Designing a minibinder against an aminomethyltransferase folate-binding domain-containing protein

The surface this binder covers is made of strands, the loops beside them and part of a helix. It offers hydrophobic side chains, exposed backbone groups and scattered charges. It belongs to the target, an aminomethyltransferase folate-binding domain-containing protein from Gammaproteobacteria.

Target sequence: MNKTFEISRIHTPLGIFRVSGEVSDQNTMAISQLEIMGTDGWLFLDIQSAKVANLIKQLEPYLLAHLQG

The starting design, a helical minibinder of 87 residues: SSPRRQLFDVIADGVLAGKSSKEIKKLVKKKLKELGAEDLEYFYNKAVDFIVKNAKKKTKKGIKKLIKKKADKDPMFEALFATVLND

Co-folded model of the target and the binder:
């Protein structure tokens, strides 16, 4: 059973992100929206691009830790 | 000019003036405080270190090209400098 999640702001060594998605009981994640903070506000990232897919893999440990507290 | 342009100008002008990374980071911190973007200090500091280390041609055009190449691979650089990259 997958649960939806929204993280309005998470600070990581990779950037400051806003994230929405789903997480399974096995801690597998499907990200639906990813934004990164810039000086002029939030920048939407193309989650279908290879560079952002790689970033998401690096982010997952931080996202899971945030969701589990 | 835009906040991202202002941050680029602080960094580029410091490099052109021969300032150290430490000196440029102080100027960046001051500019970020003026812009209300202090949460980005850590990431701009990493950008300063990269730019000072890798800028072979000390011109604003050369520094912009360096940043553009890095931003193609690093979404953080894209977020910090996007307005500059689209000029």
């Amino acid at each position: 059973m997958n649960k939806t999640f929204e993280i309005s702001r998470i600070h990581t060594p990779l950037g400051i992100f806003r994230v929405s998605g789903e997480v399974s009981d096995q801690n597998t994640m499907a990200i639906s929206q990813l934004e990164i903070m810039g000086t002029d506000g939030w920048l939407f990232l193309d989650i279908q691009s290879a560079k952002v897919a790689n970033l998401i893999k690096q982010l997952e440990p931080y996202l899971l830790a945030h969701l589990q507290g | 000019s835009s906040p991202r342009r202002q941050l680029f100008d602080v960094i580029a002008d410091g490099v052109l003036a021969g300032k150290s990374s430490k000196e440029i980071k102080k100027l960046v911190k001051k500019k970020l405080k003026e812009l209300g973007a202090e949460d980005l200090e850590y990431f701009y500091n990493k950008a300063v270190d990269f730019i000072v280390k890798n800028a072979k041609k000390k011109t604003k055009k050369g520094i912009k090209k360096l940043i553009k190449k890095k931003a193609d691979k690093d979404p953080m650089f894209e977020a910090l400098f996007a307005t500059v990259l689209n000029d």

Every structure here is computed, and every binding outcome is inferred from those structures rather than measured.

At the start, the binder's helix 1 meets the target loop holding Thr39 and Asp40. Helix 3 reaches from that loop to the target stretch between Arg9 and Ile16, while helix 5 rests on target Ile36, Leu43, Leu45, Lys51 and Leu55. Each round mutates the parent, meaning the best design so far, and is compared with it.

1. Would the Asp39Glu, Leu66Ile variant be predicted to bind better or worse than the parent? Neither; it comes out about the same. Binder residue 39, in helix 3, forms a salt bridge with target Arg9 as either Asp or Glu, suggesting that the charge pair tolerates a longer side chain. Binder residue 66, in helix 4, has no lasting contact with the target in either form. The starting design remains the parent.

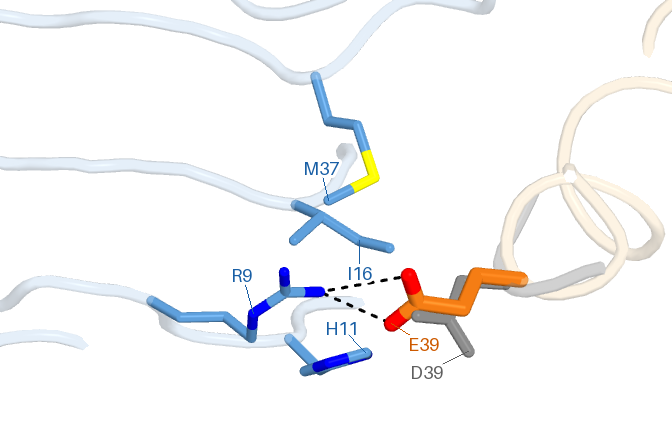
Binder mutation Asp39Glu, with the old side chain in gray, the new one in orange, and target Arg9, His11, Ile16 and Met37 in blue. Here and below, any dashes link polar atoms that lie close in one sampled model; some don't hold up in repeat predictions, and the text doesn't count them.

2. True or false: Pro3Lys with Phe43Tyr would cost the binder some predicted binding. False; it gains. In helix 3, Phe43 lies against target Pro13, Gly15 and Ile16. Tyrosine, which adds a hydroxyl to the ring, stays against Gly15 and Ile16 and hydrogen-bonds to the target backbone at Thr12 and Gly15. Binder Lys46 also gains a bond to the backbone of target Pro13. In helix 1, Lys3 keeps proline's packing against target Thr39 but not Asp40. The new bonds plausibly explain the gain, though neither mutation is tested alone. Both are carried forward.

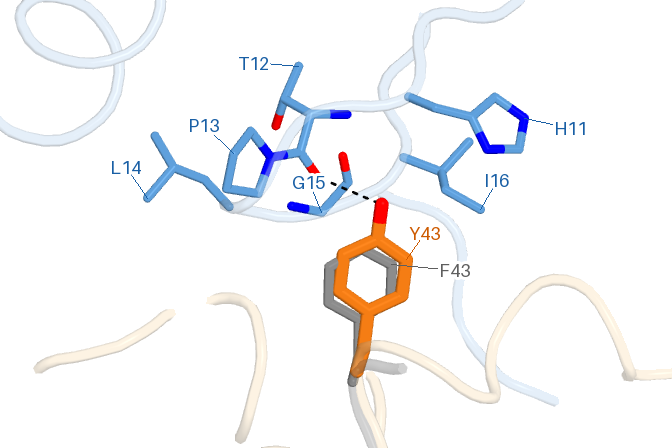
Binder mutation Phe43Tyr beside target residues His11 through Ile16.

3. Might the Lys3Tyr, Tyr43Thr variant be expected to bind more poorly? Yes, far poorer binding is expected. In the parent, Lys3 rests on target Thr39, while Tyr43 bonds to the target backbone and covers Gly15 and Ile16. Threonine is short, branched and less suited to a helix, but the variant cannot be placed reliably on the target, so the cause remains uncertain. Both mutations are dropped.

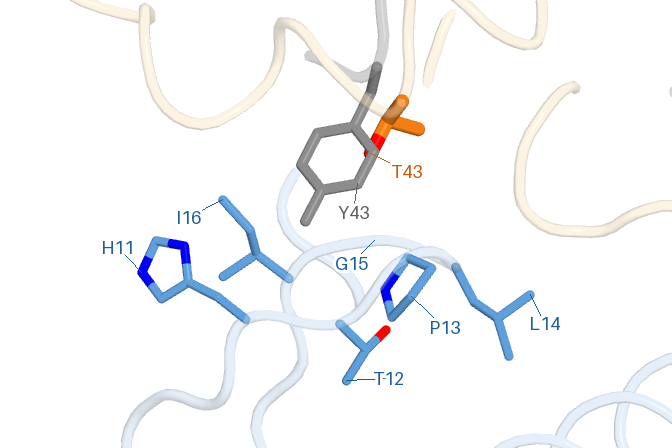
Binder mutation Tyr43Thr, shown with target residues His11 through Ile16.

4. Is Arg4His with Tyr43Ser likely to strengthen binding? No, the pair is predicted to be neutral. Ser43 gives up tyrosine's hydrogen bonds and only grazes target Gly15. In helix 1, Arg4 has a salt bridge to target Asp40 and a hydrogen bond to Thr39, whereas His4 lies against both and hydrogen-bonds to Asp40. A benefit at position 4 may offset a loss at 43, but the contacts do not settle this. The parent stays.

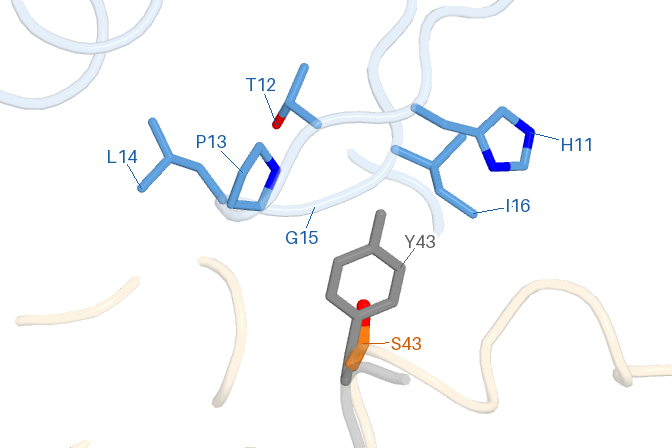
Binder mutation Tyr43Ser next to the target stretch from His11 to Ile16.

5. Would the Tyr43Asn, Pro75Ser variant bind better or worse than the parent? Worse, by prediction. Asn43 merely brushes target Gly15 and Ile16, without tyrosine's bonds to the backbone. In helix 5, Pro75 sits against target Leu45, Lys51 and Leu55, of which serine keeps only Leu45. Binder Tyr44 trades packing for a hydrogen bond at target Thr39. Both mutations remove nonpolar contact, so either could be responsible, and neither is kept.

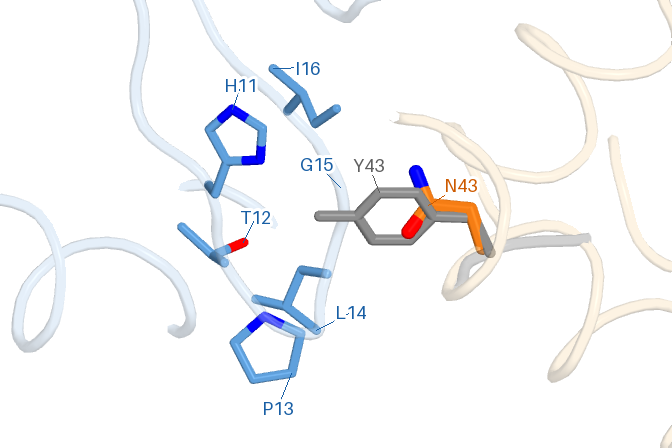
Binder mutation Tyr43Asn with target residues His11 through Ile16.

6. True or false: Tyr43Asn with Tyr44Phe would cost the binder some binding. True, a loss is predicted. Asn43 again makes only faint contact with target Gly15 and Ile16. Its neighbor in helix 3, stripped of its hydroxyl, goes from resting on target Thr39 to scarcely reaching it. The backbones of binder Ala79 and Leu80 gain hydrogen bonds to that threonine, apparently too little to compensate. The parent is unchanged.

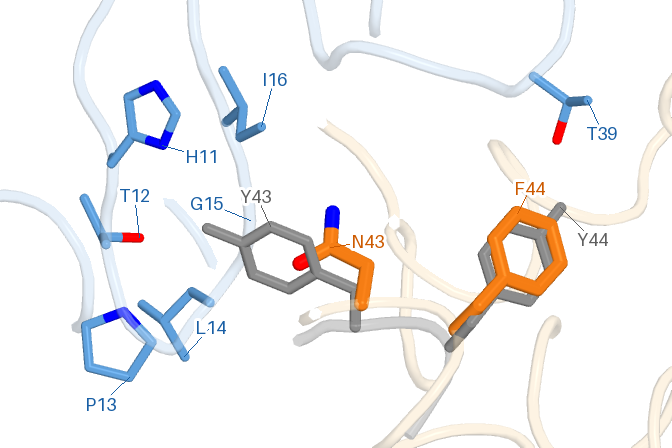
Binder mutations Tyr43Asn and Tyr44Phe with target His11 through Ile16 and Thr39.

7. Might the Glu78Trp, Ala79Tyr variant be expected to bind more poorly? Yes, much more poorly. In the parent's helix 5, Glu78 pairs with the charge of target Lys51 and Ala79 sits against target Ile36. The variant yields no trustworthy bound arrangement. It removes the acid and adds large rings, which may crowd the helix away from the target. Neither mutation is kept.

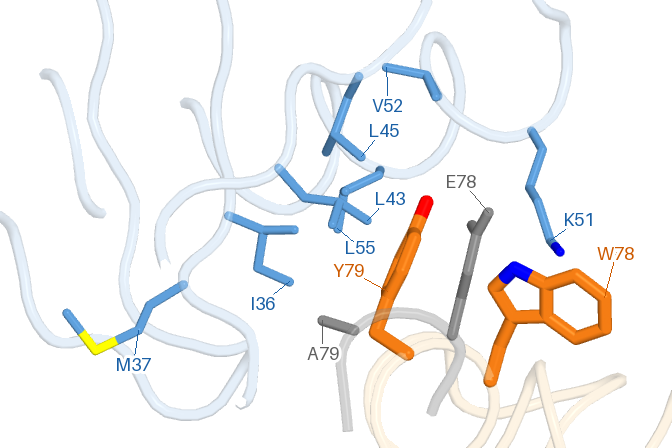
Binder mutations Glu78Trp and Ala79Tyr with target residues including Ile36, Leu43, Leu45 and Lys51.

8. Is Tyr43Gln with Glu78Phe likely to strengthen binding? No, the pair is predicted to weaken it. Gln43 keeps contact with target Gly15 but loses Ile16 and the bonds to the backbone. Phe78 forfeits the salt bridge to target Lys51 and only skims Leu43. Binder Lys46 also loses its bond to target Pro13, although binder Tyr44 gains one to target Thr39. The losses on both helices probably outweigh that gain, and the parent stays.

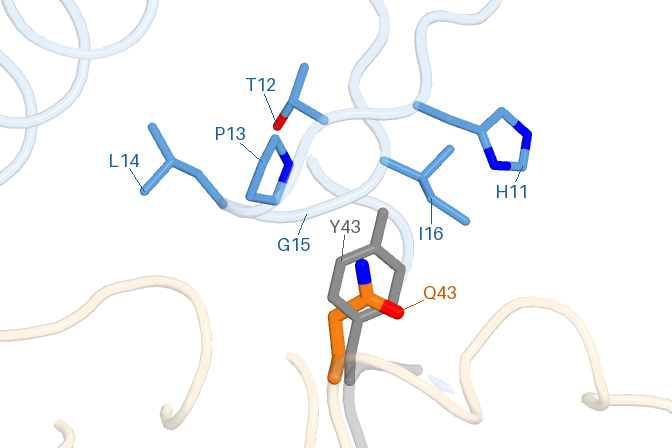
Binder mutation Tyr43Gln beside target residues His11 through Ile16.

9. Would the Lys3Glu, Asp39Tyr variant bind better or worse than the parent? Far worse, according to the prediction. The parent's Asp39 pairs with target Arg9 and lies against His11, and its Lys3 meets target Thr39. Tyrosine cannot form the salt bridge, and Glu3 would bring a negative charge near target Asp40. Either could hurt, but there is no dependable model of the complex to check. Both are discarded.

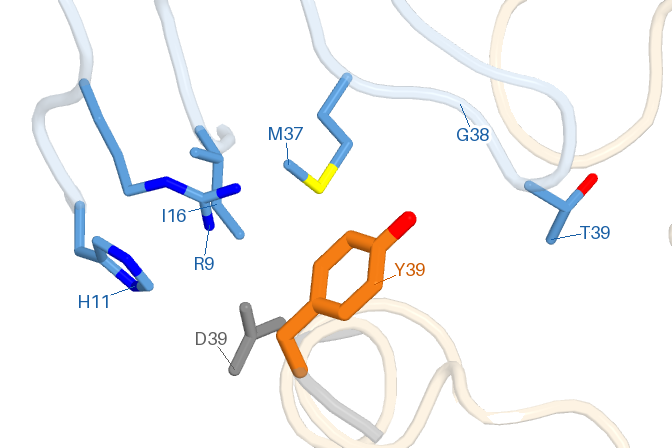
Binder mutation Asp39Tyr, with the variant overlaid on the parent's pose, near target Arg9, His11, Ile16 and Met37.

10. True or false: Arg4Ser with Met76Ala would cost the binder some binding. False; a large gain is predicted. Ser4 gives up arginine's salt bridge to target Asp40 and its bond to Thr39, instead hydrogen-bonding to Asp40 through both backbone and side chain. The backbone of binder Lys3 now bonds to Asp40 too, while binder Tyr44 and the Ala79 backbone bond to target Thr39. Residue 76, in helix 5, only grazes target Leu14 and Ile36 before and after. Smaller side chains may let the binder settle closer around the loop, though the credit cannot be divided. This variant becomes the parent.

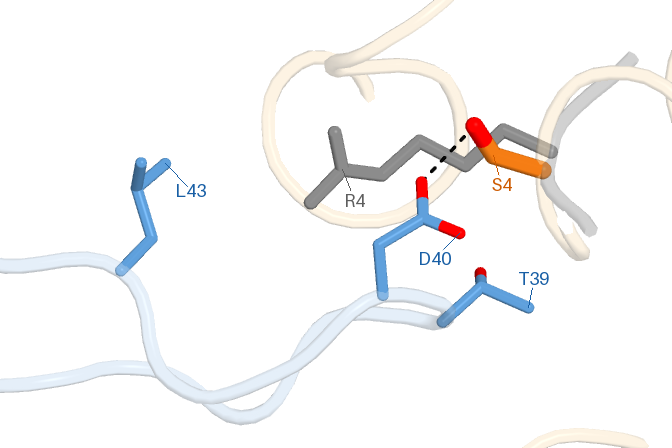
Binder mutation Arg4Ser with target Thr39, Asp40 and Leu43.

11. Might the Leu40Ala, Tyr44Ser variant be expected to bind more poorly? Yes, far weaker binding is expected. In helix 3, Leu40 lies against target Met37 and Thr39, whereas alanine hardly reaches Gly38 and Thr39. Ser44 loses both tyrosine's packing and its hydrogen bond at target Thr39. Binder Tyr43 also loses its hold on target Thr12 and Ile16, and binder Ala79 leaves target Ile36. Despite some new packing elsewhere, shrinking both residues seems to unsettle the wider interface. The parent stays.

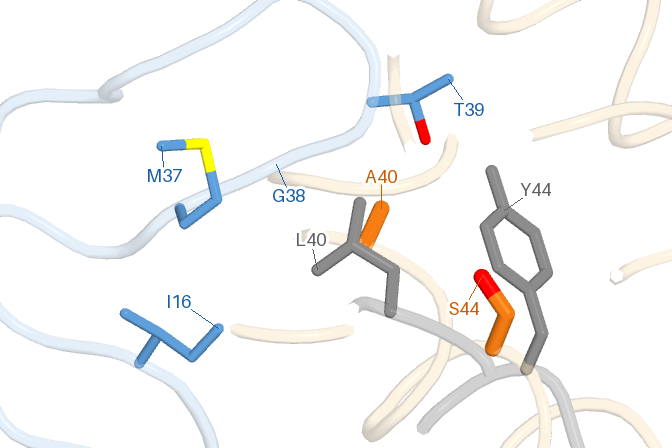
Binder mutations Leu40Ala and Tyr44Ser with target Ile16, Met37, Gly38 and Thr39.

12. Is Leu40Asn with Tyr43Gln likely to strengthen binding? No, weaker binding is predicted. Polar Asn40 makes only glancing contact with target Met37, Gly38 and Thr39. Gln43 stays on target Gly15 and bonds to the backbone of Pro13 in place of Thr12, but it leaves Ile16, which binder Asp39 now touches. Amides appear to be poor substitutes for the nonpolar surfaces removed here. Neither mutation is kept.

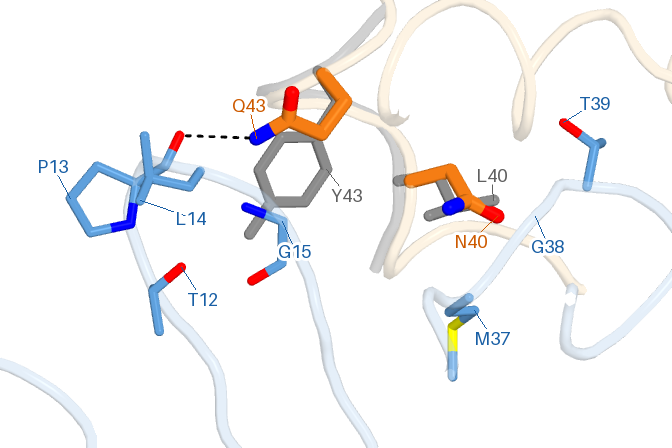
Binder mutations Leu40Asn and Tyr43Gln with target Thr12 through Gly15 and Met37 through Thr39.

13. Would the Ser4Thr, Tyr44Trp variant bind better or worse than the parent? It is predicted to bind far worse. Thr4 keeps a side-chain hydrogen bond to target Asp40 but loses the backbone one. Trp44 still bonds to target Thr39 but no longer packs against it. In helix 5, binder Ala79 and Leu80 lose their backbone bonds to that threonine, and Glu78 comes off target Leu43. Extra bulk at either site may spoil a close fit around the loop. Both mutations are dropped.

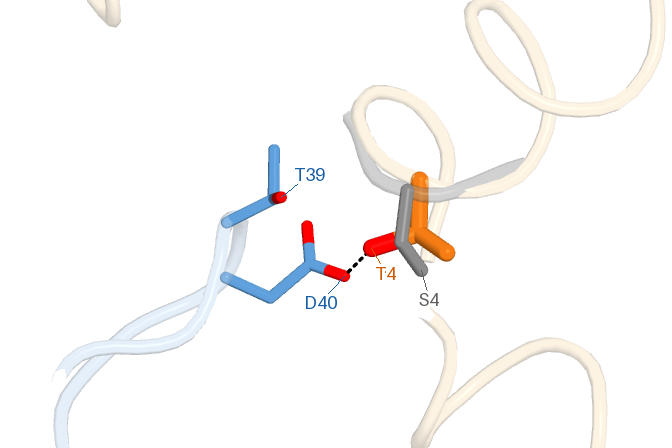
Binder mutation Ser4Thr beside target Thr39 and Asp40.

14. True or false: Lys3Pro with Leu16Lys would cost the binder some binding. False; predicted binding is retained. Pro3 still rests on target Thr39, though without lysine's backbone bond to Asp40. Binder residue 16, also in helix 1, makes no consistent target contact either way. Backbone bonds to target Thr39 disappear from binder Ala79 and Leu80 while one appears from Ser4, and binder Leu40 and Tyr43 add packing, so the changes may balance. That proline can return suggests Tyr43 drove the gain in round 2. The parent stays.

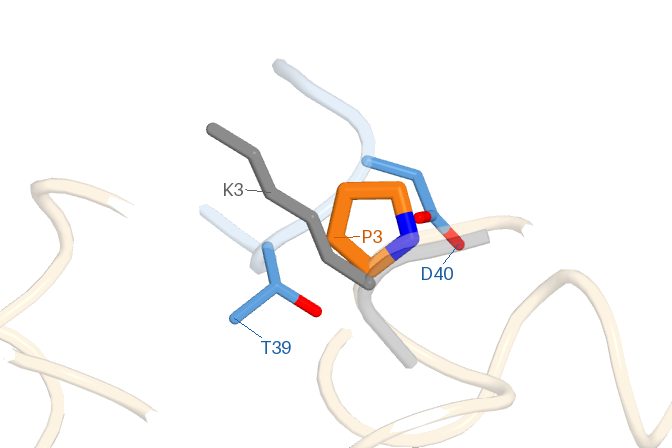
Binder mutation Lys3Pro beside target Thr39 and Asp40.

15. Might the Tyr43Asn, Asn45Lys variant be expected to bind more poorly? Yes, poorer binding is expected. Asn43 loses the bond to target Thr12 and the packing on Gly15 and Ile16, leaving light contact from Pro13 to Gly15. Binder residue 45, in helix 3, has no stable contact as either Asn or Lys. Some packing shifts elsewhere, but the missing tyrosine is the likelier cause. Neither mutation is kept.

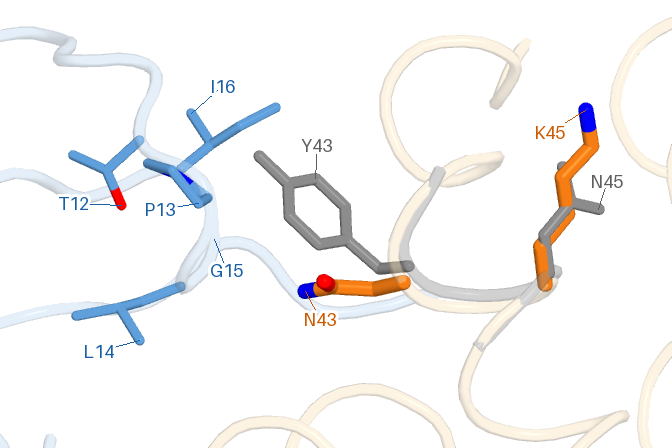
Binder mutations Tyr43Asn and Asn45Lys with target residues Thr12 through Ile16.

16. Is Lys3Gln with Ala79Arg likely to strengthen binding? No, the pair is predicted to weaken it greatly. The parent's Lys3 meets target Thr39 and Asp40, while its Ala79 fits against target Ile36 and bonds backbone to backbone with Thr39. No reliable complex emerges for the variant. Since position 3 accepts both proline and lysine, suspicion falls on the long, charged arginine in alanine's place, which would also fit round 7. The parent stays.

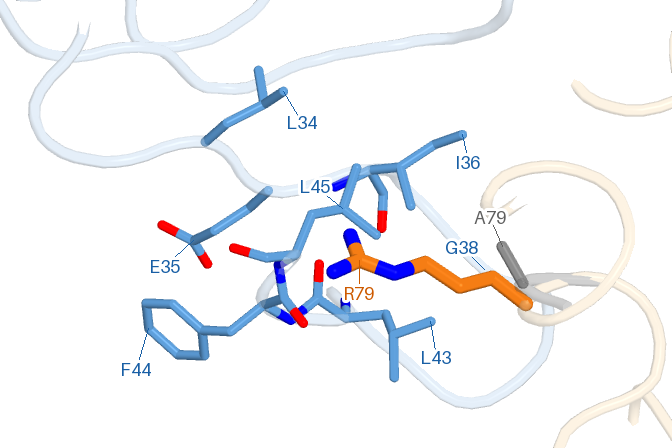
Binder mutation Ala79Arg, with the variant overlaid on the parent's pose, near target Ile36, Gly38, Leu43 and Leu45.

The best design overall comes from round 10 and carries Pro3Lys, Arg4Ser, Phe43Tyr and Met76Ala. It is predicted to bind far better than the start, and its interface is modelled with confidence.

Its sequence: SSKSRQLFDVIADGVLAGKSSKEIKKLVKKKLKELGAEDLEYYYNKAVDFIVKNAKKKTKKGIKKLIKKKADKDPAFEALFATVLND

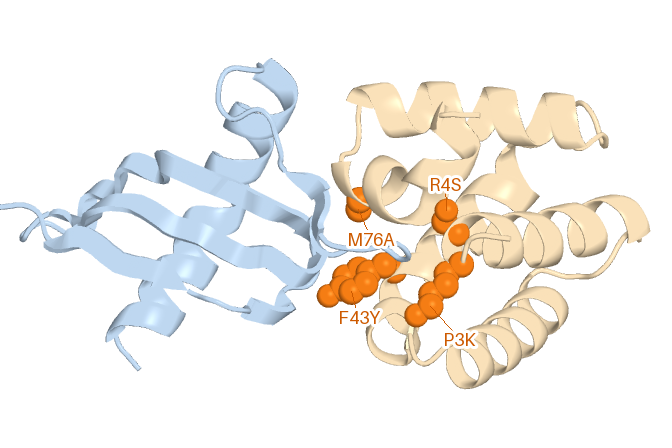
The whole final complex, with the target in pale blue, the binder in pale orange and the side chains that differ from the start as orange spheres.

The predictions favor a binder that fits closely around the target's Thr39 and Asp40 loop. On the binder, that means a small hydrogen-bonding serine at 4 (introduced together with alanine at 76), a hydrophobic leucine at 40, a tyrosine at 44, and the backbone of residues 79 and 80 within bonding reach. Along the target stretch from Thr12 to Ile16, they favor tyrosine at binder position 43, which both packs and bonds to exposed backbone. They also favor keeping acids at binder positions 39 and 78, facing target Arg9 and Lys51, and the compact Pro75 and Ala79 against the target's hydrophobic side chains.

Because the mutations come in pairs, what to avoid is an inference. The predictions argue against bulky residues at binder position 79, aromatics in place of those acids, and small or polar replacements for Leu40. Variants that replace Tyr44 all fare worse, as do those that replace Tyr43, except when serine there accompanies Arg4His. Binder positions 16 and 66, which make no steady contact, appear to tolerate the changes tried but bring no predicted gain.